# A minibinder at the loops and pocket of an ABM domain protein

A glutamate on a β-strand, a charged group in largely hydrophobic company, distinguished this site on an ABM domain-containing protein from an Acidimicrobiales bacterium. All structures and binding outcomes described here were computed, not measured.

Target sequence: MTVTITIAFEAGEGCRDELVDAMIGVIPDTQAFEGCENIRFVESVDQPGSLLLVEDWASIEHYQRYKAWRAESGTSVLSKGLVKGTPETQVFNPLL

Starting minibinder, 88 residues: VSEEEAREFDERLRRAIRKLIERFLSGEDPEEVERELERVMQSYDGTSEEIMDRALAALEEVLEEVPPEQREEARRFVRLVLESFFAN

Predicted starting complex, target first:
Amino acid sequence: MTVTITIAFEAGEGCRDELVDAMIGVIPDTQAFEGCENIRFVESVDQPGSLLLVEDWASIEHYQRYKAWRAESGTSVLSKGLVKGTPETQVFNPLL
Amino acid sequence: VSEEEAREFDERLRRAIRKLIERFLSGEDPEEVERELERVMQSYDGTSEEIMDRALAALEEVLEEVPPEQREEARRFVRLVLESFFAN
Repeated sequence: MTVTITIAFEAGEGCRDELVDAMIGVIPDTQAFEGCENIRFVESVDQPGSLLLVEDWASIEHYQRYKAWRAESGTSVLSKGLVKGTPETQVFNPLL
Repeated sequence: VSEEEAREFDERLRRAIRKLIERFLSGEDPEEVERELERVMQSYDGTSEEIMDRALAALEEVLEEVPPEQREEARRFVRLVLESFFAN
């Protein structure tokens, strides 16, 4: 069953441009991963550096396999020193 | 972040990691404690690198309480949990 994943995170001080560029650079690999259906990458209007990924996956299992691949390959942008705090991930069922 | 806030954070990390290892080694479902650990990590005002460094240090301290033959298995499990909070 299709799921929507949101990942909210904050750029470290002085890191917004570098973080955004790095994330844009890795999104093609995410888009190519089995089960990825859509990705939007957006920034808060009121809080520059407050960023959000909105991703649609064919199932939670597809997303979990993707996360495992990022962790094992060491290619996650969010684990670099460009993020303040810890990302917040939520999982949603579609209502439309 | 003050020295006191960092010390309190490290203590909360150790406590959550200890529970997580206990659940793992006993075969109990660790999900509730994984979420507790995630909340602890989210509470700290620092860079993602500092947060992970402190969590890994806390893990090594807690592992001293684990029987030597189980330490590598426990370490591997907890590292995967910690890395999963930043994997995307």

Binder Met41, Gln42, Gly46 and Ser48, spanning the turn from helix 2 to helix 3, hydrogen-bonded along the target loop from Val83 to Pro87. Binder Asp45 added a salt bridge to target Lys84. At the binder's C-terminus, Phe86 rested against the same loop and Asn88 reached the strand glutamate, target Glu55. Each variant was made from the template, meaning the best design up to that point.

## The target loop and its partners

Q42M+F86M came out far behind the starting template in the prediction. Binder Gln42 had hydrogen-bonded to the backbone of target Pro87, while binder Phe86, in helix 4, lay against target Leu78, Ser79, Thr86 and Pro87. Methionine offers neither an amide nor a ring, so either loss could explain why no reliable complex emerged.

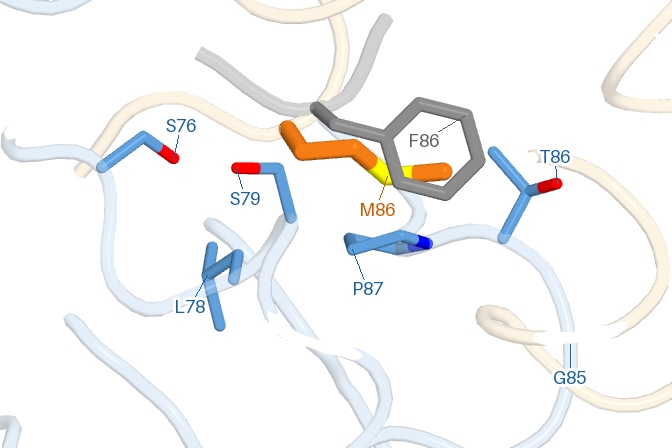
F86M beside target Leu78, Ser79, Thr86 and Pro87, with the old side chain gray, the new one orange and target residues blue. Here and below, any dashes link polar atoms that lie close in one sampled model; some don't hold up in repeat predictions, and the text doesn't count them.

S48I also fell far behind, and could not be placed with confidence. Binder Ser48, at the start of helix 3, had sat close enough to target Val83 for their backbones to hydrogen-bond. A β-branched isoleucine probably left too little room for that approach.

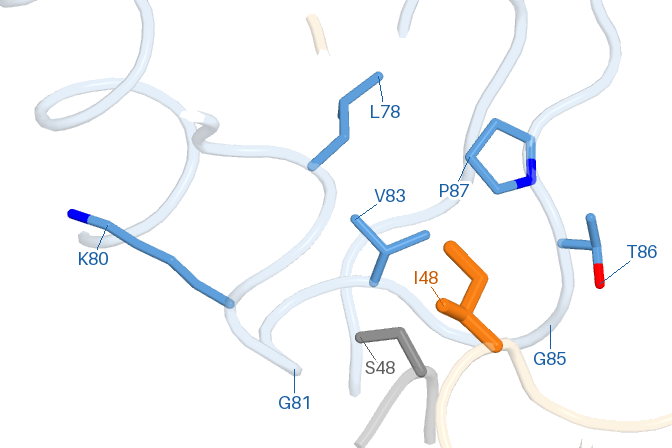
S48I among target Leu78, Gly81, Val83 and Gly85.

The prediction put I51F+F86W far behind. Binder Ile51, in helix 3, had rested on target Gly85, and binder Phe86 against the neighboring loop residues. Both side chains grew, which may have overfilled the interface, but the variant's position was too uncertain to show this.

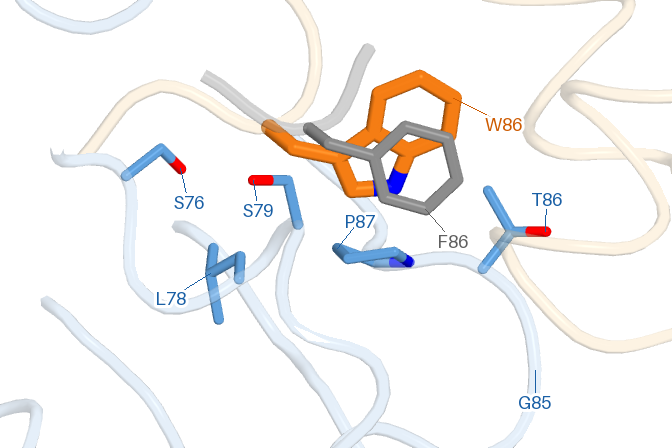
F86W near target Leu78, Ser79, Thr86 and Pro87.

S84E+F85K came out behind. In helix 4, binder Ser84 had bonded through its backbone to target Lys67, whereas binder Phe85 only grazed target Thr86 and Pro87. No dependable binding mode was found, and those modest contacts did not reveal which new charge was unwelcome.

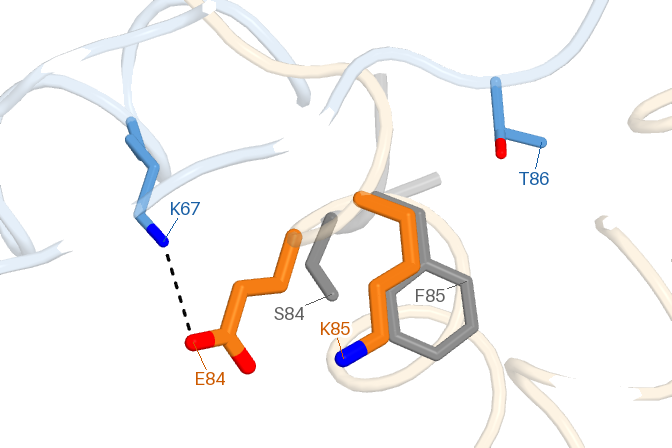
S84E+F85K with target Lys67 and Thr86.

With Q42N+I51T, the design dropped far behind in the prediction and had no well-defined placement. The binder's shorter Asn42 may have failed to reach the backbone of target Pro87, and its Thr51 offered less nonpolar surface to target Gly85. The effects could not be separated.

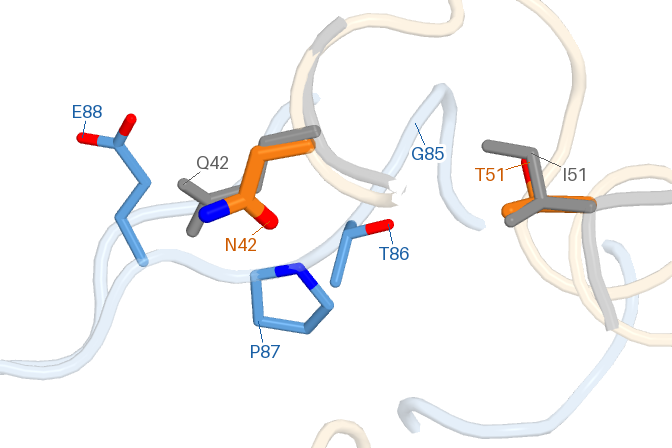
Q42N+I51T along target Gly85, Thr86, Pro87 and Glu88.

## The terminal pocket and the start of helix 3

S48A+N88Q came out ahead in the prediction and became the template. Binder Ala48 gave up the serine's side-chain bond but kept the backbone pairing with target Val83 and also touched target Ser79. Binder Gln88, one methylene longer than asparagine, still bonded to target Glu55. It now reached a pocket of target Met23, Leu53, Tyr66 and Leu78, and paired backbones with target Val77. Either substitution, or both, could have supplied the gain.

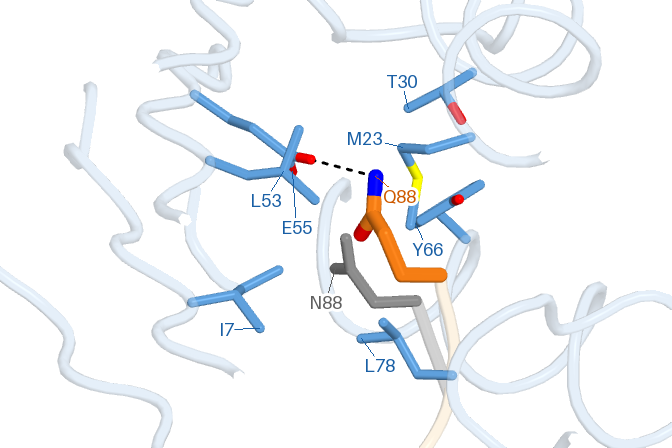
N88Q among target Met23, Leu53, Glu55, Tyr66 and Leu78.

E49D+L80N finished about level with this template and was not kept. Binder Asp49 preserved the glutamate's charge and its contact with target Gly81. In helix 4, binder Asn80 lost the leucine's contact with target Glu72, which apparently contributed little.

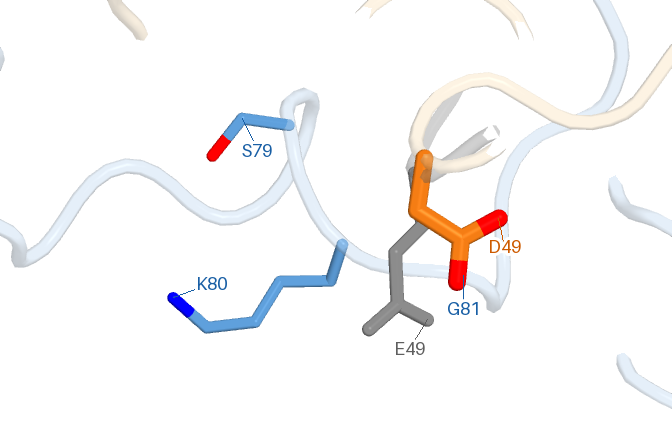
E49D next to target Ser79, Lys80 and Gly81.

G46D+M52F moved ahead in the prediction, and both substitutions were carried forward. Binder Asp46 retained the loop's backbone bond to target Gly85, and binder Phe52 in helix 3, like the methionine, had no lasting target contact. Binder Glu49 gained contact with target Lys80, while binder Gln88 let go of target Ile7 and Glu55. These shifts did not clearly explain the gain.

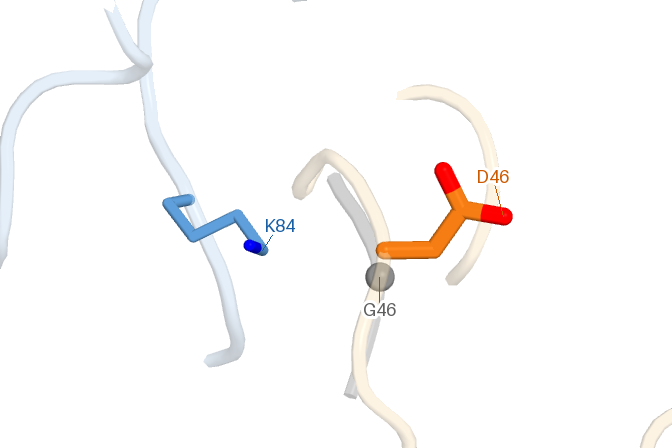
G46D beside target Lys84.

F52L+A87G came out behind the new template. Binder Leu52 only brushed target Ser79. Binder Gly87 exchanged the alanine's packing against target Lys67 and Arg70 for a backbone bond to target Ser76. Binder Met41 and Gln42 also lost their hold on target Thr86 and Pro87, suggesting that the smaller residues altered how the whole binder sat.

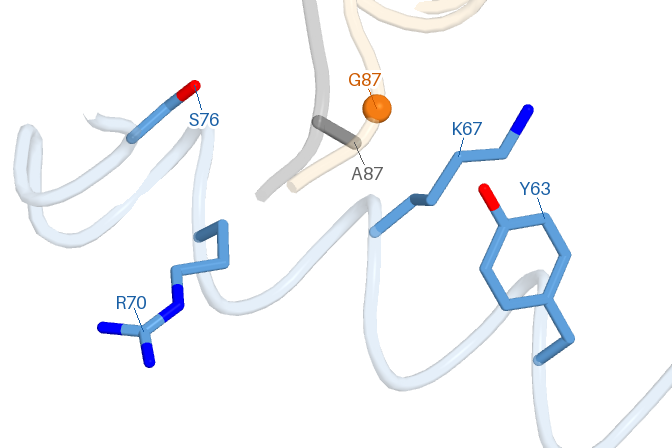
A87G with target Tyr63, Lys67, Arg70 and Ser76.

For A48R+E49W, the predicted result was far behind, with no trustworthy complex. Binder Ala48 had fitted against target Ser79 and Val83, and binder Glu49 had bonded to the backbone of target Gly81. Such large replacements probably crowded this close approach.

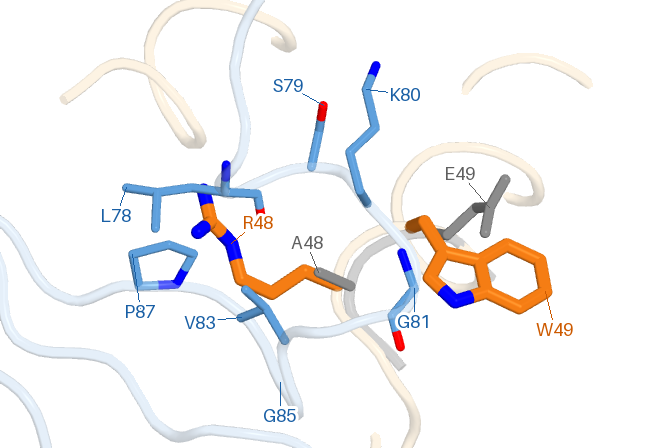
A48R+E49W laid onto the template's pose, near target Ser79, Lys80, Gly81 and Val83.

E83G+Q88N landed behind. Binder Gly83, in helix 4, lost the glutamate's contact with target Ala71. Binder Asn88 returned to target Ile7, Glu55 and Tyr63, surrendering the glutamine's pocket packing and its bonds to target Thr30, Tyr66 and Val77. Shorter reach was a plausible cause, although this pair alone could not establish it.

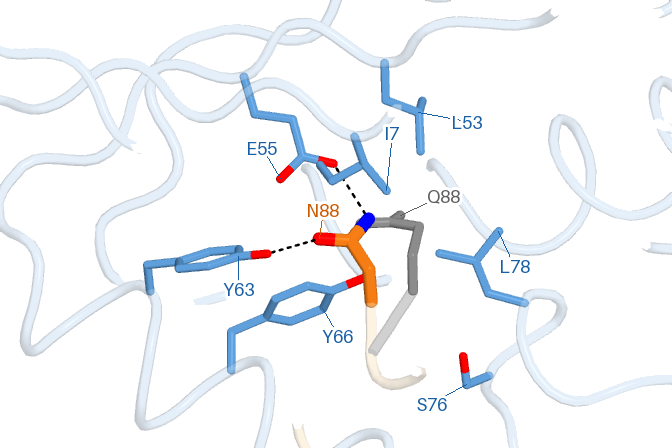
Q88N among target Ile7, Glu55, Tyr63 and Tyr66.

A48M+E49D came out far behind in the prediction, without a convincing bound arrangement. E49D had been tolerated in an earlier pairing, so suspicion fell on binder Met48, probably too long for the space that alanine occupied beside target Ser79 and Val83.

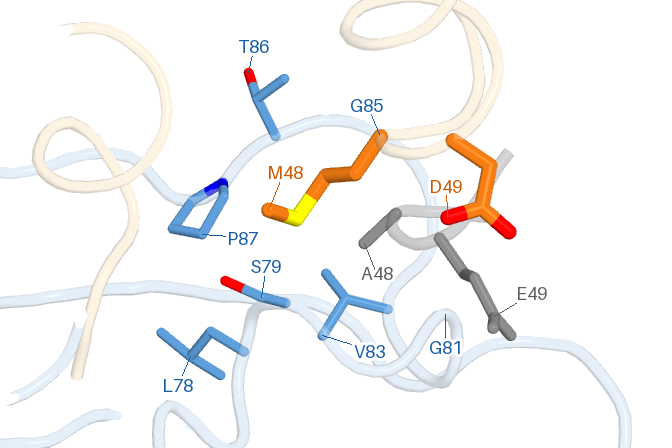
A48M+E49D near target Ser79, Gly81 and Val83.

## Along the loop's edge

T47Q+F85W likewise ended far behind. Binder Gln47 skimmed the target loop around Val83, and binder Trp85 skimmed target Pro87, much as their predecessors had. Elsewhere, binder Gln42, Ala48 and Gln88 lost interactions with target Pro87, Ser79 and Thr30, respectively. Added bulk at the margin may have displaced these closer contacts.

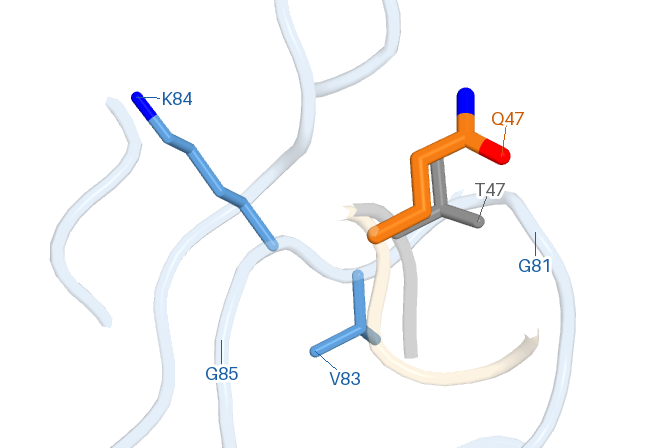
T47Q alongside target Gly81, Val83, Lys84 and Gly85.

The prediction left D46H+F86M far behind and its placement unresolved. Binder Asp46 had paired backbones with target Gly85, and binder Phe86 had set its ring against the target loop. This echoed the other replacements of Phe86, though the histidine may have contributed.

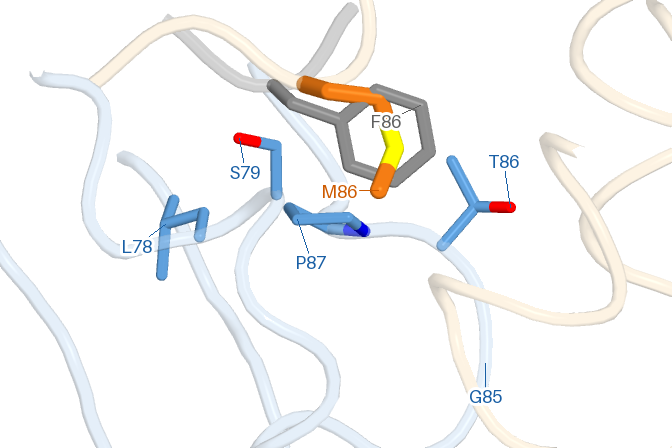
F86M facing target Leu78, Ser79, Thr86 and Pro87.

E49L, made alone, came out behind. Binder Leu49 still touched target Gly81 but could not hydrogen-bond to its backbone as glutamate had, and contact with target Lys80 disappeared. An acidic side chain seemed better suited to this polar edge.

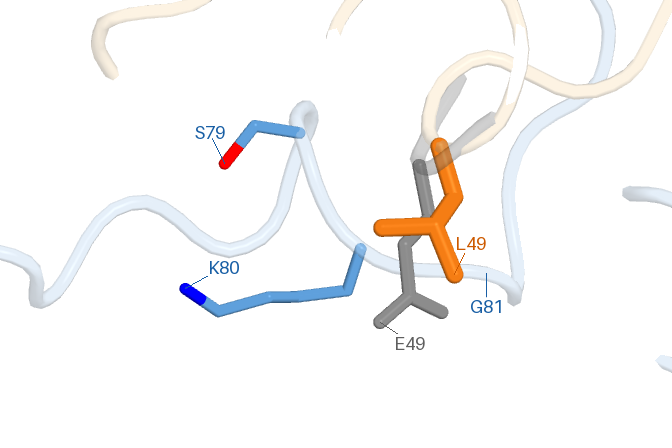
E49L by target Ser79, Lys80 and Gly81.

## The pocket wall and helix 4

Q88Y drew roughly level in the prediction, so the template kept glutamine. Binder Tyr88 extended the pocket packing to target Ile7, Val26 and Ile27 and bonded to target Thr30 and Glu55. Meanwhile, binder Phe86 lost its bond to target Ser76, and binder Ala87 its contact with target Lys67. The ring fitted, but those losses may have offset its benefit.

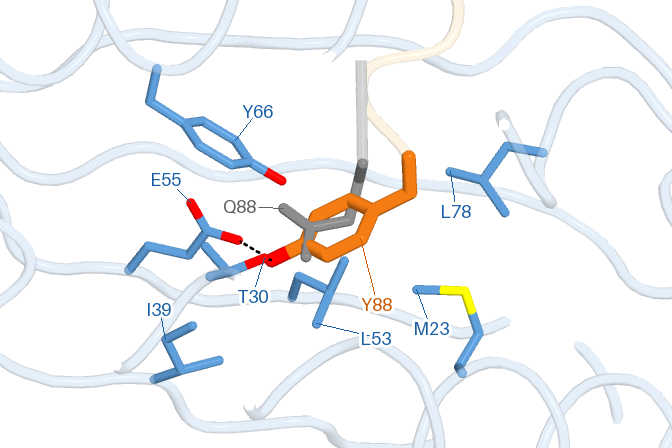
Q88Y among target Met23, Thr30, Leu53, Glu55 and Tyr66.

Q42E+L80F fell behind. Binder Phe80 settled against target Ala68 and Ala71. Binder Glu42 stayed on target Thr86 but lost the bond to target Pro87. Unlike an amide, a carboxylate cannot donate a hydrogen bond to a backbone carbonyl, and this may have outweighed the new packing.

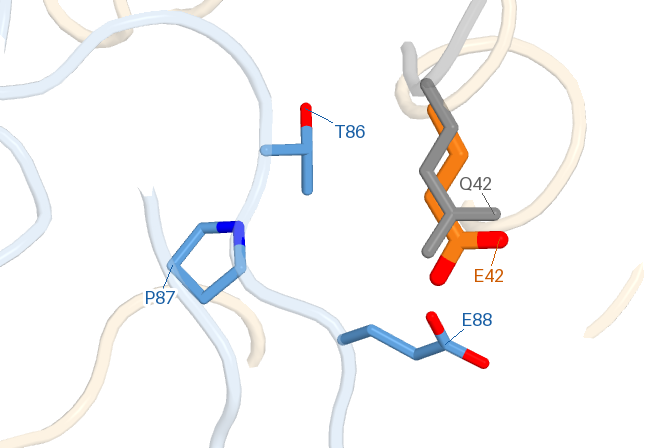
Q42E with target Thr86, Pro87 and Glu88.

A48F+A87I came out far behind in the prediction. Binder Phe48 touched target Gly81 but no longer paired with target Val83, and binder Glu49 lost its packing on the loop. Binder Ile87 met target Lys67, Ala71 and Ser76. Given S48I, bulk at binder position 48 was the likelier cause.

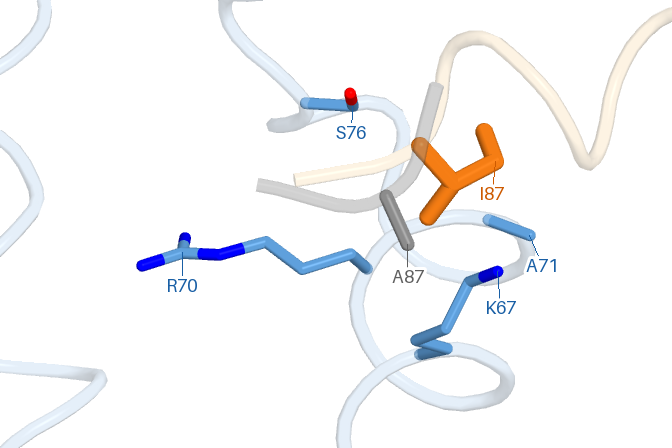
A87I near target Lys67, Arg70, Ala71 and Ser76.

E83G, made alone, came out ahead in the prediction and was kept. Binder Gly83 retained only a glancing contact with target Ala71, while binder Ser84 came to rest against target Lys67. Removing the side chain may have let the end of helix 4 settle differently. The result also implicated Q88N in the earlier setback of E83G+Q88N.

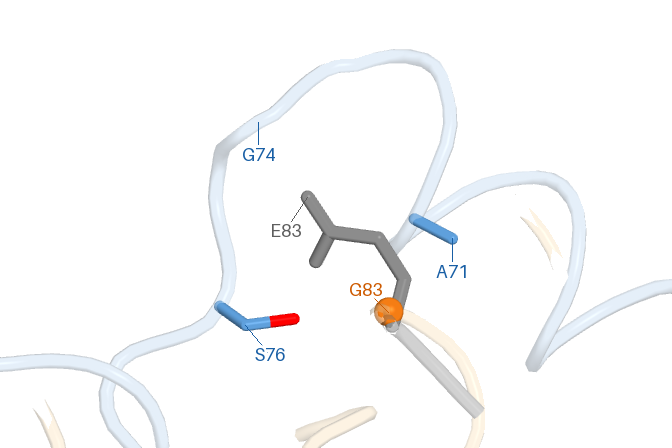
E83G beside target Ala71, Gly74 and Ser76.

## The interface as a whole

The best design, G46D+S48A+M52F+E83G+N88Q, came out far ahead of the start in the prediction, with a confidently modelled interface.

Its sequence: VSEEEAREFDERLRRAIRKLIERFLSGEDPEEVERELERVMQSYDDTAEEIFDRALAALEEVLEEVPPEQREEARRFVRLVLGSFFAQ

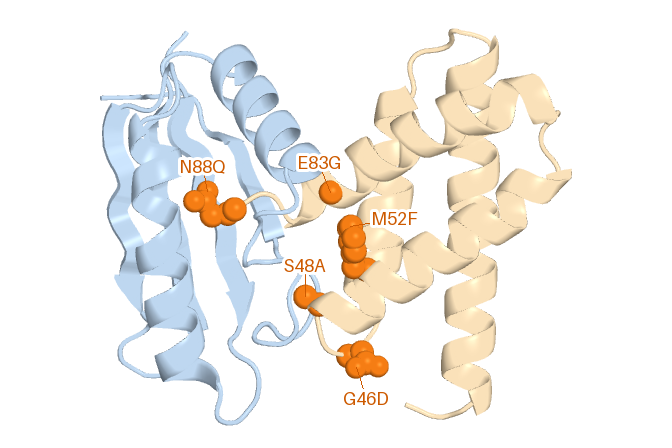
The whole complex, with the target pale blue, the binder pale orange and side chains that differ from the start as orange spheres.

The predictions favored a binder that followed the target loop closely, with backbone bonds from binder positions 41, 46 and 48 and a salt bridge from binder Asp45 to target Lys84. On the binder, this went with a small residue at 48, glutamine's hydrogen-bond donor at 42 and an acidic side chain at 49. Binder Ile51 and Phe86 provided packing, although neither was changed alone. Binder Asp46 and Phe52 were favored as a pair.

For the pocket, the predictions preferred a long side chain with a polar tip at binder position 88, where glutamine and tyrosine did about equally well. Nearby, they favored glycine over glutamate at binder position 83. They argued against bulk at 48, leucine at 49 and asparagine at 88, and every paired variant that replaced binder Phe85, Phe86 or Ala87 came out behind.